User: What surface does this nanobody cover on its target, a DUF4440 domain-containing protein from Necator americanus?

Target sequence: MGSSPEAKSILAPLILEMKESLEEGNIDKIAAFYDPDAVFIEIGKSGVWGKEIKPKLMEWDQRLGKTTYKPTEEKYEMAGDYIIITMNVDVKSEKMGDIKMKITQIWRKSNNTYLIMHDEFAVL

Starting nanobody: QVQLQESGGGLVQPGGSLRLSCAASGSSFTIIRAGWYRQTPGNQRELVATIFRDGGAIYADSLKGRFTISRENAENTVYLQMNSLKPEDTAIYYCKYLVALENYGVGLYWGQGTQVTVSS

A model of the two together, with the target as the first chain:
């Protein structure tokens, strides 16, 4: 099952922008990637949706401190107005050290861009 | 607590159709996401279809055009219409709900599964 070149062409620039926003610790920029009806789920731990995503992002930013993110093994799947991405992410965290995550996101076309409708991850 | 019950599975010949239902019982709740997954022996559950609150739907690549997910908001019920069934569609089908909880929490619930067998 291959990765969609079309989906990658659309979403890879947005993934890079989100990575940069995360590394800056810019909560407002990070939150702006999420649809108002999005879900944010740490597998086996917690789940929030909608307006509670921004506080949850802020919580994670404070826990991690300064970070760098390295996405790997990105797989993109096009599904109409939706793009599904799965990826591994290596995070170097000032406060928590080296962290590995597995992330699945669903992005939905919104006007001339895409927004996250579903953000699900596991800390490995 | 929310409990999910699948129905509509069974034995069908190739080319046939089935309609699966997933009914939720319990306290009043709002469905944020609902979906159908399927599992064959020795394999992990794979996504079949997901439906969002606004009615938008996602289908696994190989299933597009043959299966349709829909929801009945008044009944907290989600359906999977399966047409042009093939032997490779034989699996246990599970529904999954993401449900709004208090304070914008999310609850995740699975059904017990219903067997679909496509064989002549």
């Amino acid at each position: 099952m291959g990765s969609s070149p079309e989906a990658k062409s659309i979403l890879a620039p947005l993934i890079l922008e989100m990575k940069e926003s995360l590394e800056e610790g810019n909560i407002d920029k990070i939150a702006a990637f999420y649809d108002p009806d999005a879900v944010f789920i740490e597998i086996g731990k917690s789940g929030v949706w909608g307006k509670e995503i921004k506080p949850k992002l802020m919580e994670w930013d404070q826990r991690l401190g300064k970070t760098t993110y390295k996405p790997t093994e990105e797989k993109y799947e096009m599904a109409g107005d939706y793009i599904i991405i799965t990826m591994n992410v290596d995070v170097k965290s000032e406060k928590m050290g080296d962290i590995k995550m597995k992330i699945t996101q669903i992005w939905r076309k919104s006007n001339n861009t895409y927004l996250i409708m579903h953000d699900e991850f596991a800390v490995l | 607590q929310v409990q999910l019950q699948e129905s509509g599975g069974g034995l069908v010949q190739p080319g046939g159709s089935l309609r699966l239902s997933c009914a939720a019982s319990g306290s009043s709740f709002t469905i944020i996401r609902a979906g159908w997954y399927r599992q064959t022996p020795g394999n992990q559950r794979e996504l079949v279809a997901t439906i969002f609150r606004d009615g938008g739907a996602i289908y696994a690549d190989s299933l597009k055009g043959r299966f349709t997910i829909s929801r009945e908001n008044a009944e907290n019920t989600v359906y999977l219409q399966m047409n042009s069934l093939k032997p490779e569609d034989t699996a246990i089908y599970y529904c999954k709900y993401l449900v709004a909880l208090e304070n914008y929490g999310v609850g995740l619930y699975w059904g017990q599964g219903t067997q679909v067998t496509v064989s002549s």

Model: It covers mostly beta strands. The binder's CDR3 runs along target Gly47 to Trp49, CDR1 reaches target Met117, and CDR2 lies over target Tyr82 and Ile106, with salt bridges to Asp37 and Arg108. Numbering is sequential along each chain, without an antibody scheme. None of these binders has been made or tested, so structures and outcomes alike are predictions.

User: Each round builds on the best design so far, the parent. What do F52S and Y104R do?

Model: The predicted effect is strongly negative. In the parent, Phe52 in CDR2 rests against target Tyr82, Ile106 and Met117. Tyr104 in CDR3 lies against target Trp49, Lys51 and Glu52, with a backbone hydrogen bond to Trp49. The variant cannot be placed reliably. Losing aromatic surface is a plausible cause, though neither change is isolated.

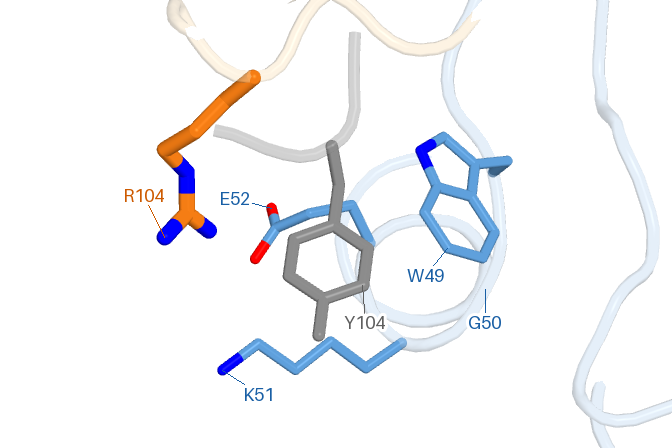
Y104R, with the variant laid onto the parent's pose, shows the old side chain in gray, the new in orange and target Trp49, Lys51 and Glu52 in blue. The close-ups each come from a single predicted structure, whose polar contacts are dashed; the text counts only contacts that most of the models share.

User: What about I58K with L98S?

Model: This pair underperforms badly in silico. Ile58 in CDR2 sits against target Tyr82 and Ile106, while Leu98 in CDR3 grazes target Val39, Ile41 and His118. No dependable complex emerges, perhaps because a charge and a hydroxyl suit these largely nonpolar surfaces poorly.

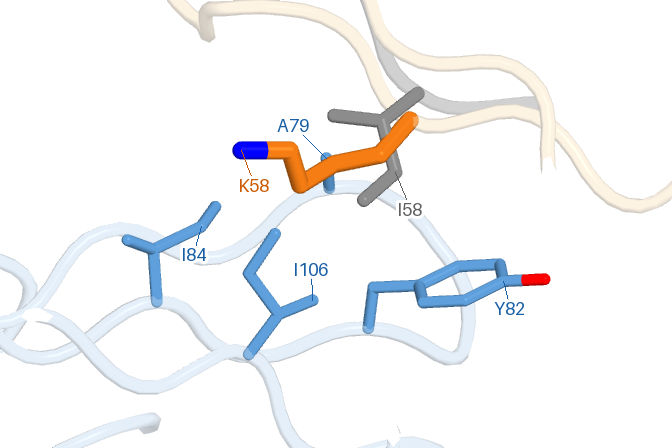
I58K is shown with target Ala79, Tyr82, Ile84 and Ile106.

User: And Y104Q with V106T?

Model: The predicted effect is large and negative. Both parent residues pair their backbones with the target strand, Tyr104 with Trp49 and Val106 with Gly47, and Val106 also leans on Val48 and Trp49. Glutamine and threonine could make the same backbone bonds, yet the variant's placement is uncertain, suggesting that the side chains help hold CDR3 there.

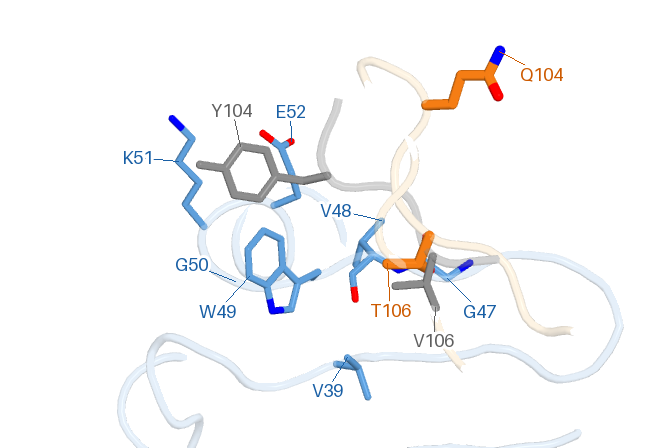
V106T and Y104Q appear beside target Val39 and Gly47 through Glu52.

User: How do L98G and V106R fare?

Model: They underperform the parent in silico. Gly98 only brushes target Trp49. Arg106 still meets Trp49 and forms a salt bridge with target Asp37, but gives up the backbone bond to Gly47. The binder shifts, and its Tyr104 loses the backbone bond to Trp49. New contacts, including a hydrogen bond from binder Tyr37 to target Glu120, apparently cannot replace that strand pairing.

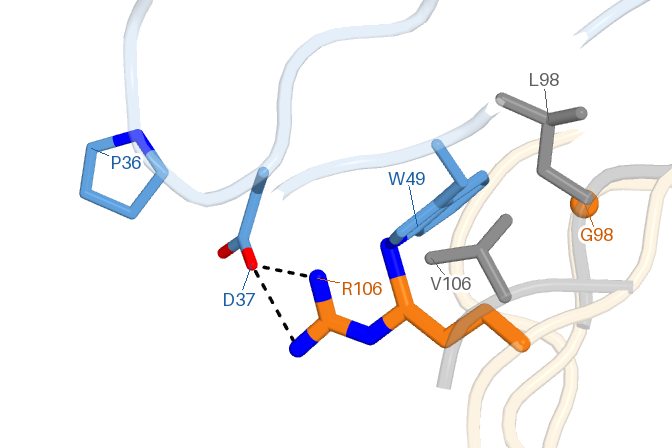
V106R and L98G are drawn near target Pro36, Asp37 and Trp49, with the parent laid onto the new pose.

User: What happens with D54P and A100G?

Model: The variant underperforms by a wide margin in silico. In the parent, Asp54 in CDR2 forms a salt bridge with target Arg108, and Ala100 in CDR3 touches target Trp49. Proline removes the charge and restricts the backbone, while glycine removes a methyl group and adds flexibility. Either could matter, but there is no trustworthy structure to examine.

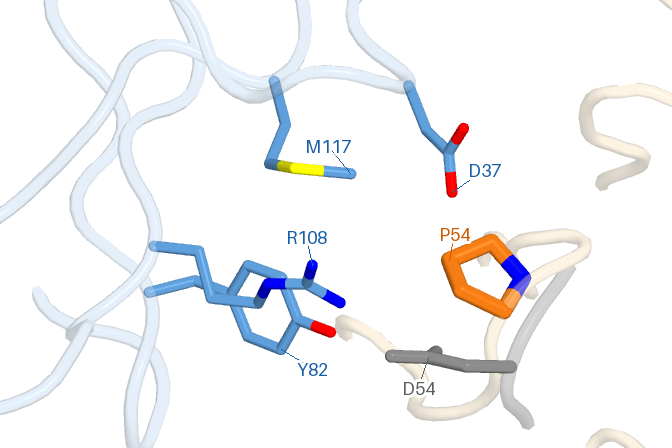
D54P is shown near target Asp37, Tyr82, Arg108 and Met117, with the variant laid onto the parent's pose.

User: What about G105V and G107D?

Model: The predicted effect is positive, and this design becomes the parent. The contacts of these CDR3 residues do not explain it: Val105 only skims target Gly47, where glycine skimmed Gly47 to Trp49, and position 107 has no lasting contact before or after. Elsewhere, binder Thr30 gains contact with target Trp49, binder Leu98 settles against target Val39, and binder Arg33 hydrogen bonds to target His118. Replacing flexible glycines may steady the loop.

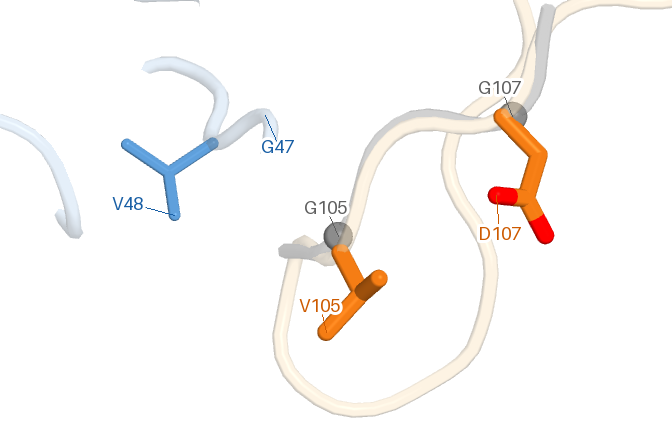
G105V and G107D appear with target Gly47 and Val48.

User: What does R33S do to that parent?

Model: It underperforms in silico. Arg33 in CDR1 hydrogen bonds to target His118 and the backbone of Met117, whereas serine seems too short to reach. Binder Phe52 also loses contact with Met117. A new salt bridge from binder Lys96 to target Glu120 does not appear to compensate.

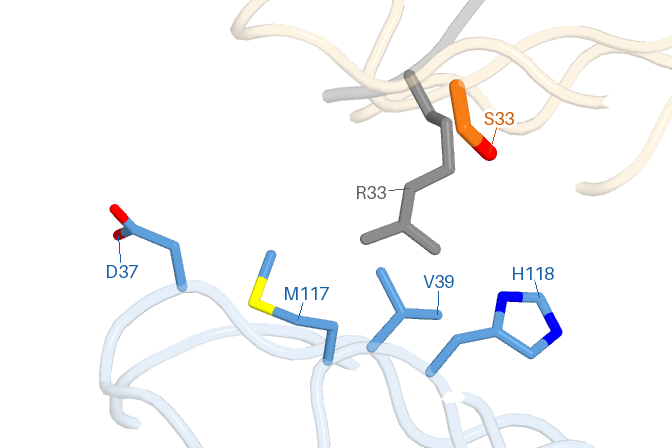
R33S is shown with target Asp37, Val39, Met117 and His118.

User: And R33L with V106I?

Model: Here the predicted effect is strongly negative. Leu33 loses arginine's hydrogen bonds and scarcely reaches target His118. Ile106 keeps valine's strand contacts and adds target Val39, while binder Leu98 loses its contact there. The larger side chain may displace Leu98, but its share of the outcome is unresolved.

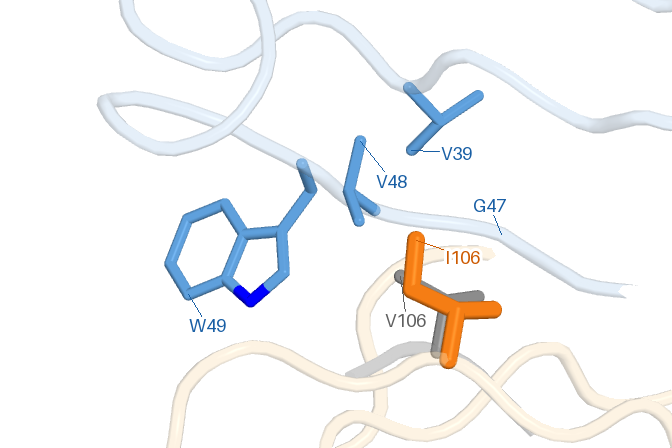
V106I is drawn beside target Val39, Gly47, Val48 and Trp49.

User: What about R33Y alone?

Model: Its predicted effect is negative. The tyrosine ring rests on target His118, but the hydrogen bonds to His118 and Met117 disappear. Bulk seems a poor substitute for arginine's long reach and hydrogen bond donors.

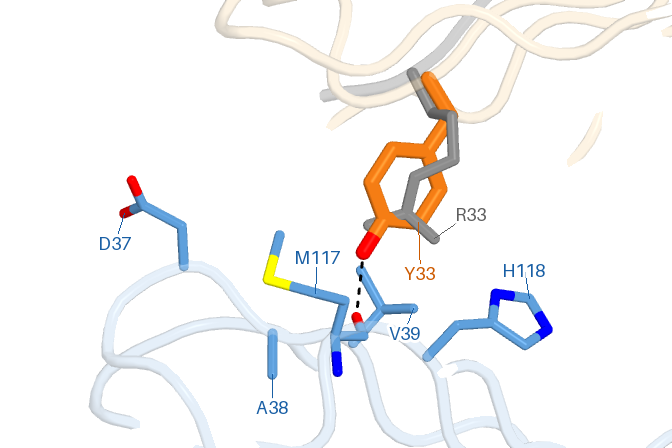
R33Y appears with target Asp37, Val39, Met117 and His118.

User: How does R33F do alongside A57V?

Model: The combination underperforms in silico. Phe33 likewise lies against target His118 without the hydrogen bonds, and binder Phe52 loses target Met117. Val57 in CDR2 grazes target Tyr82 just as alanine does. The earlier single changes make position 33 the likelier cause.

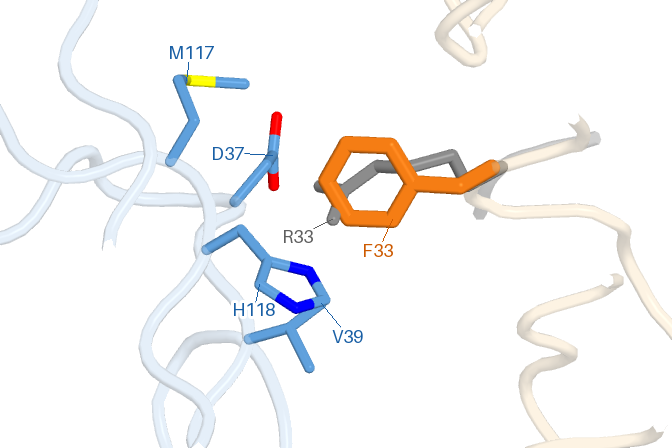
R33F is shown near target Asp37, Val39, Met117 and His118.

User: And R53K?

Model: The predicted effect is negative. Arg53 in CDR2 forms a salt bridge with target Asp37 and lies against Trp49, while lysine makes only glancing contact with either. Both are positively charged, so arginine's reach and flat guanidinium group probably matter here.

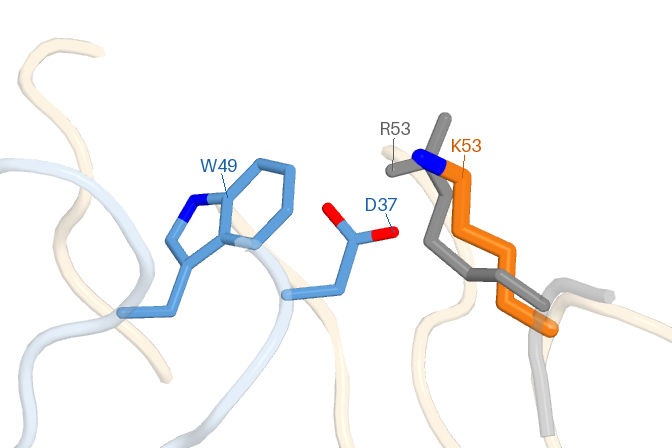
R53K is drawn with target Asp37 and Trp49.

User: What do D54F and Y104E give?

Model: They underperform severely in silico. Phenylalanine cannot keep Asp54's salt bridge to target Arg108, and glutamate replaces the ring beside target Trp49 with a negative charge that could lie near Glu52. These remain inferences, since the variant has no reliable binding arrangement.

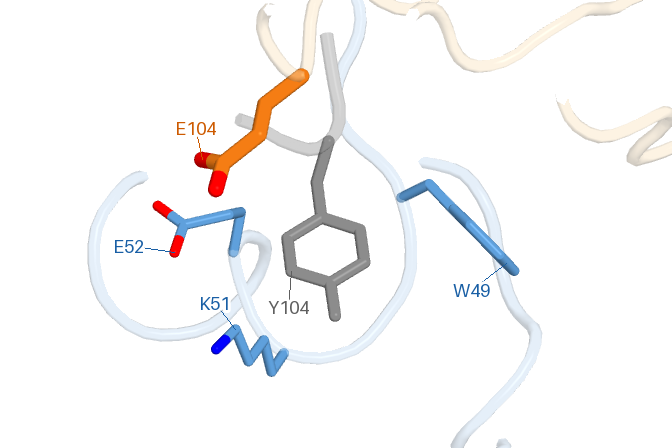
Y104E appears beside target Trp49, Lys51 and Glu52, with the variant laid onto the parent's pose.

User: What about R53K together with I58T?

Model: This round has a large negative predicted effect. Lys53 again loses the salt bridge to target Asp37. Thr58 keeps target Tyr82 but trades Ile106 for Ala79, and binder Arg33 swaps its bond to target His118 for one to the Asp37 backbone. The drop exceeds that of R53K alone, suggesting that a smaller, more polar residue at 58 adds a cost.

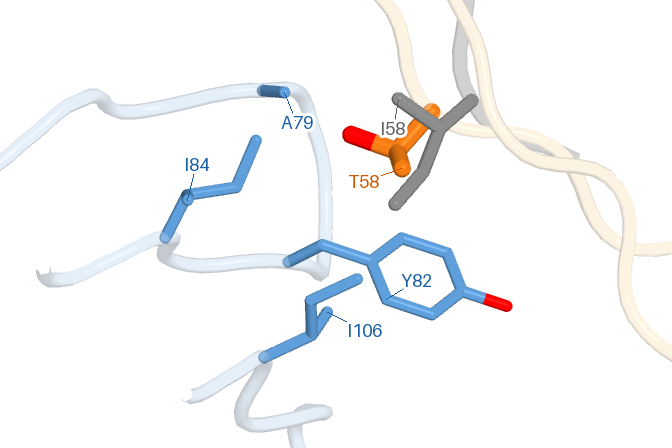
I58T is shown with target Ala79, Tyr82, Ile84 and Ile106.

User: And R33M with Y104N?

Model: That variant underperforms the parent in silico. Met33 touches target His118 without arginine's hydrogen bonds. Asn104 preserves the backbone bond to target Trp49 but loses tyrosine's packing against Trp49, Lys51 and Glu52. Both losses may contribute.

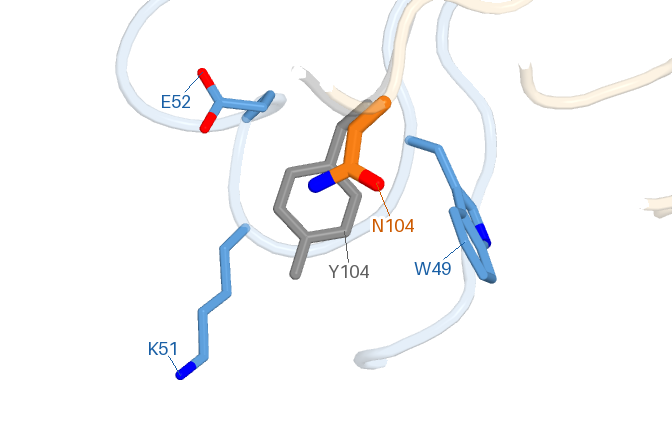
Y104N is drawn beside target Trp49, Lys51 and Glu52.

User: How do I58L and A100S fare?

Model: They outperform the parent in silico, and both carry forward. Leu58 keeps target Tyr82 and Ile106 and extends to Ala79 and Ile84, covering more of the hydrophobic patch. Ser100 stays against target Trp49 and adds a hydrogen bond to it. Either gain could outweigh the accompanying losses, which include binder Thr30 on target Trp49 and binder Phe52 on target Ile106.

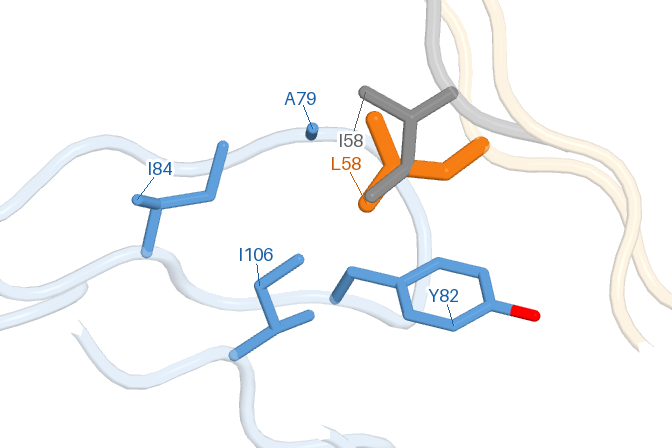
I58L appears with target Ala79, Tyr82, Ile84 and Ile106.

User: What does A57I do?

Model: Its predicted effect is positive, so it is kept. The contacts offer no explanation: Ile57, like alanine, only brushes target Tyr82. Binder Asp54 also comes close to target Asp37, a meeting of like charges that is normally unfavorable.

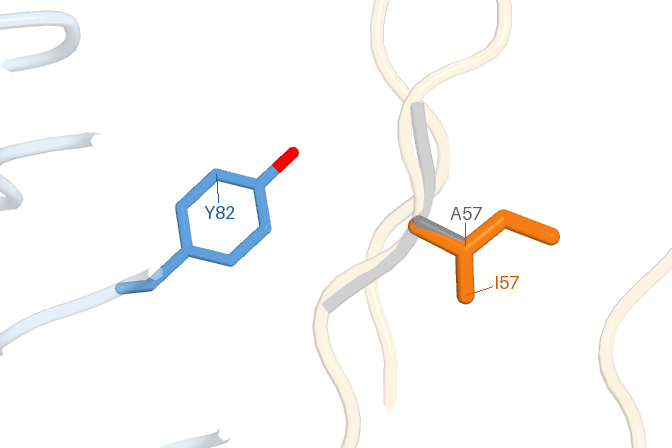
A57I is shown beside target Tyr82.

User: Which design is best overall?

Model: The one carrying A57I, I58L, A100S, G105V and G107D. It far outperforms the starting nanobody in silico, and its interface is predicted with confidence.

Final sequence: QVQLQESGGGLVQPGGSLRLSCAASGSSFTIIRAGWYRQTPGNQRELVATIFRDGGILYADSLKGRFTISRENAENTVYLQMNSLKPEDTAIYYCKYLVSLENYVVDLYWGQGTQVTVSS

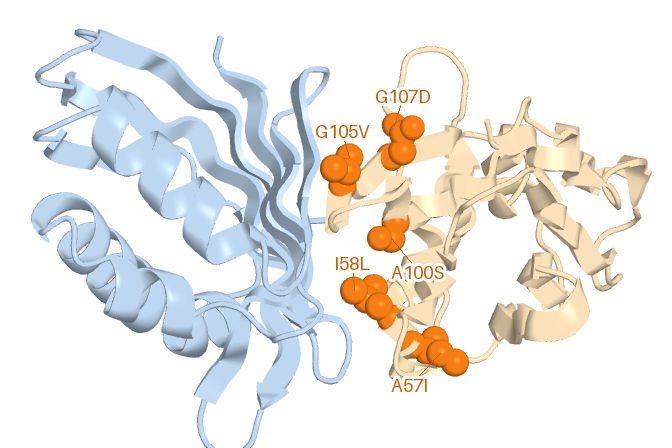
The whole final complex shows the target in pale blue, the binder in pale orange and the side chains that differ from the start as orange spheres.

User: So what does this target want from a binder?

Model: The predictions favor a CDR3 that pairs its backbone with target Gly47 and Trp49, using an aromatic Tyr104 and a compact, nonpolar Val106. Nearby, a small Ser100 hydrogen bonds to target Trp49, binder Ile32 rests on the same residue, and Leu98 covers target Val39. Val105 and Asp107 are favored as a pair over glycines.

Over the patch around target Tyr82, the favored binder residues are hydrophobic: Phe52 and Leu58, with Ile57 at the edge. Single changes support arginine at binder position 33, bonding to target Met117 and His118, and at 53, bridging to target Asp37. Binder Asp54 pairs with target Arg108, though its value is inferred only from paired changes.

The predictions argue against replacing either arginine, even with lysine at 53. With less certainty about individual positions, they also disfavor polar or charged residues at 58 and 106, removing the rings at 52 and 104, and giving up the strand pairing for a new salt bridge.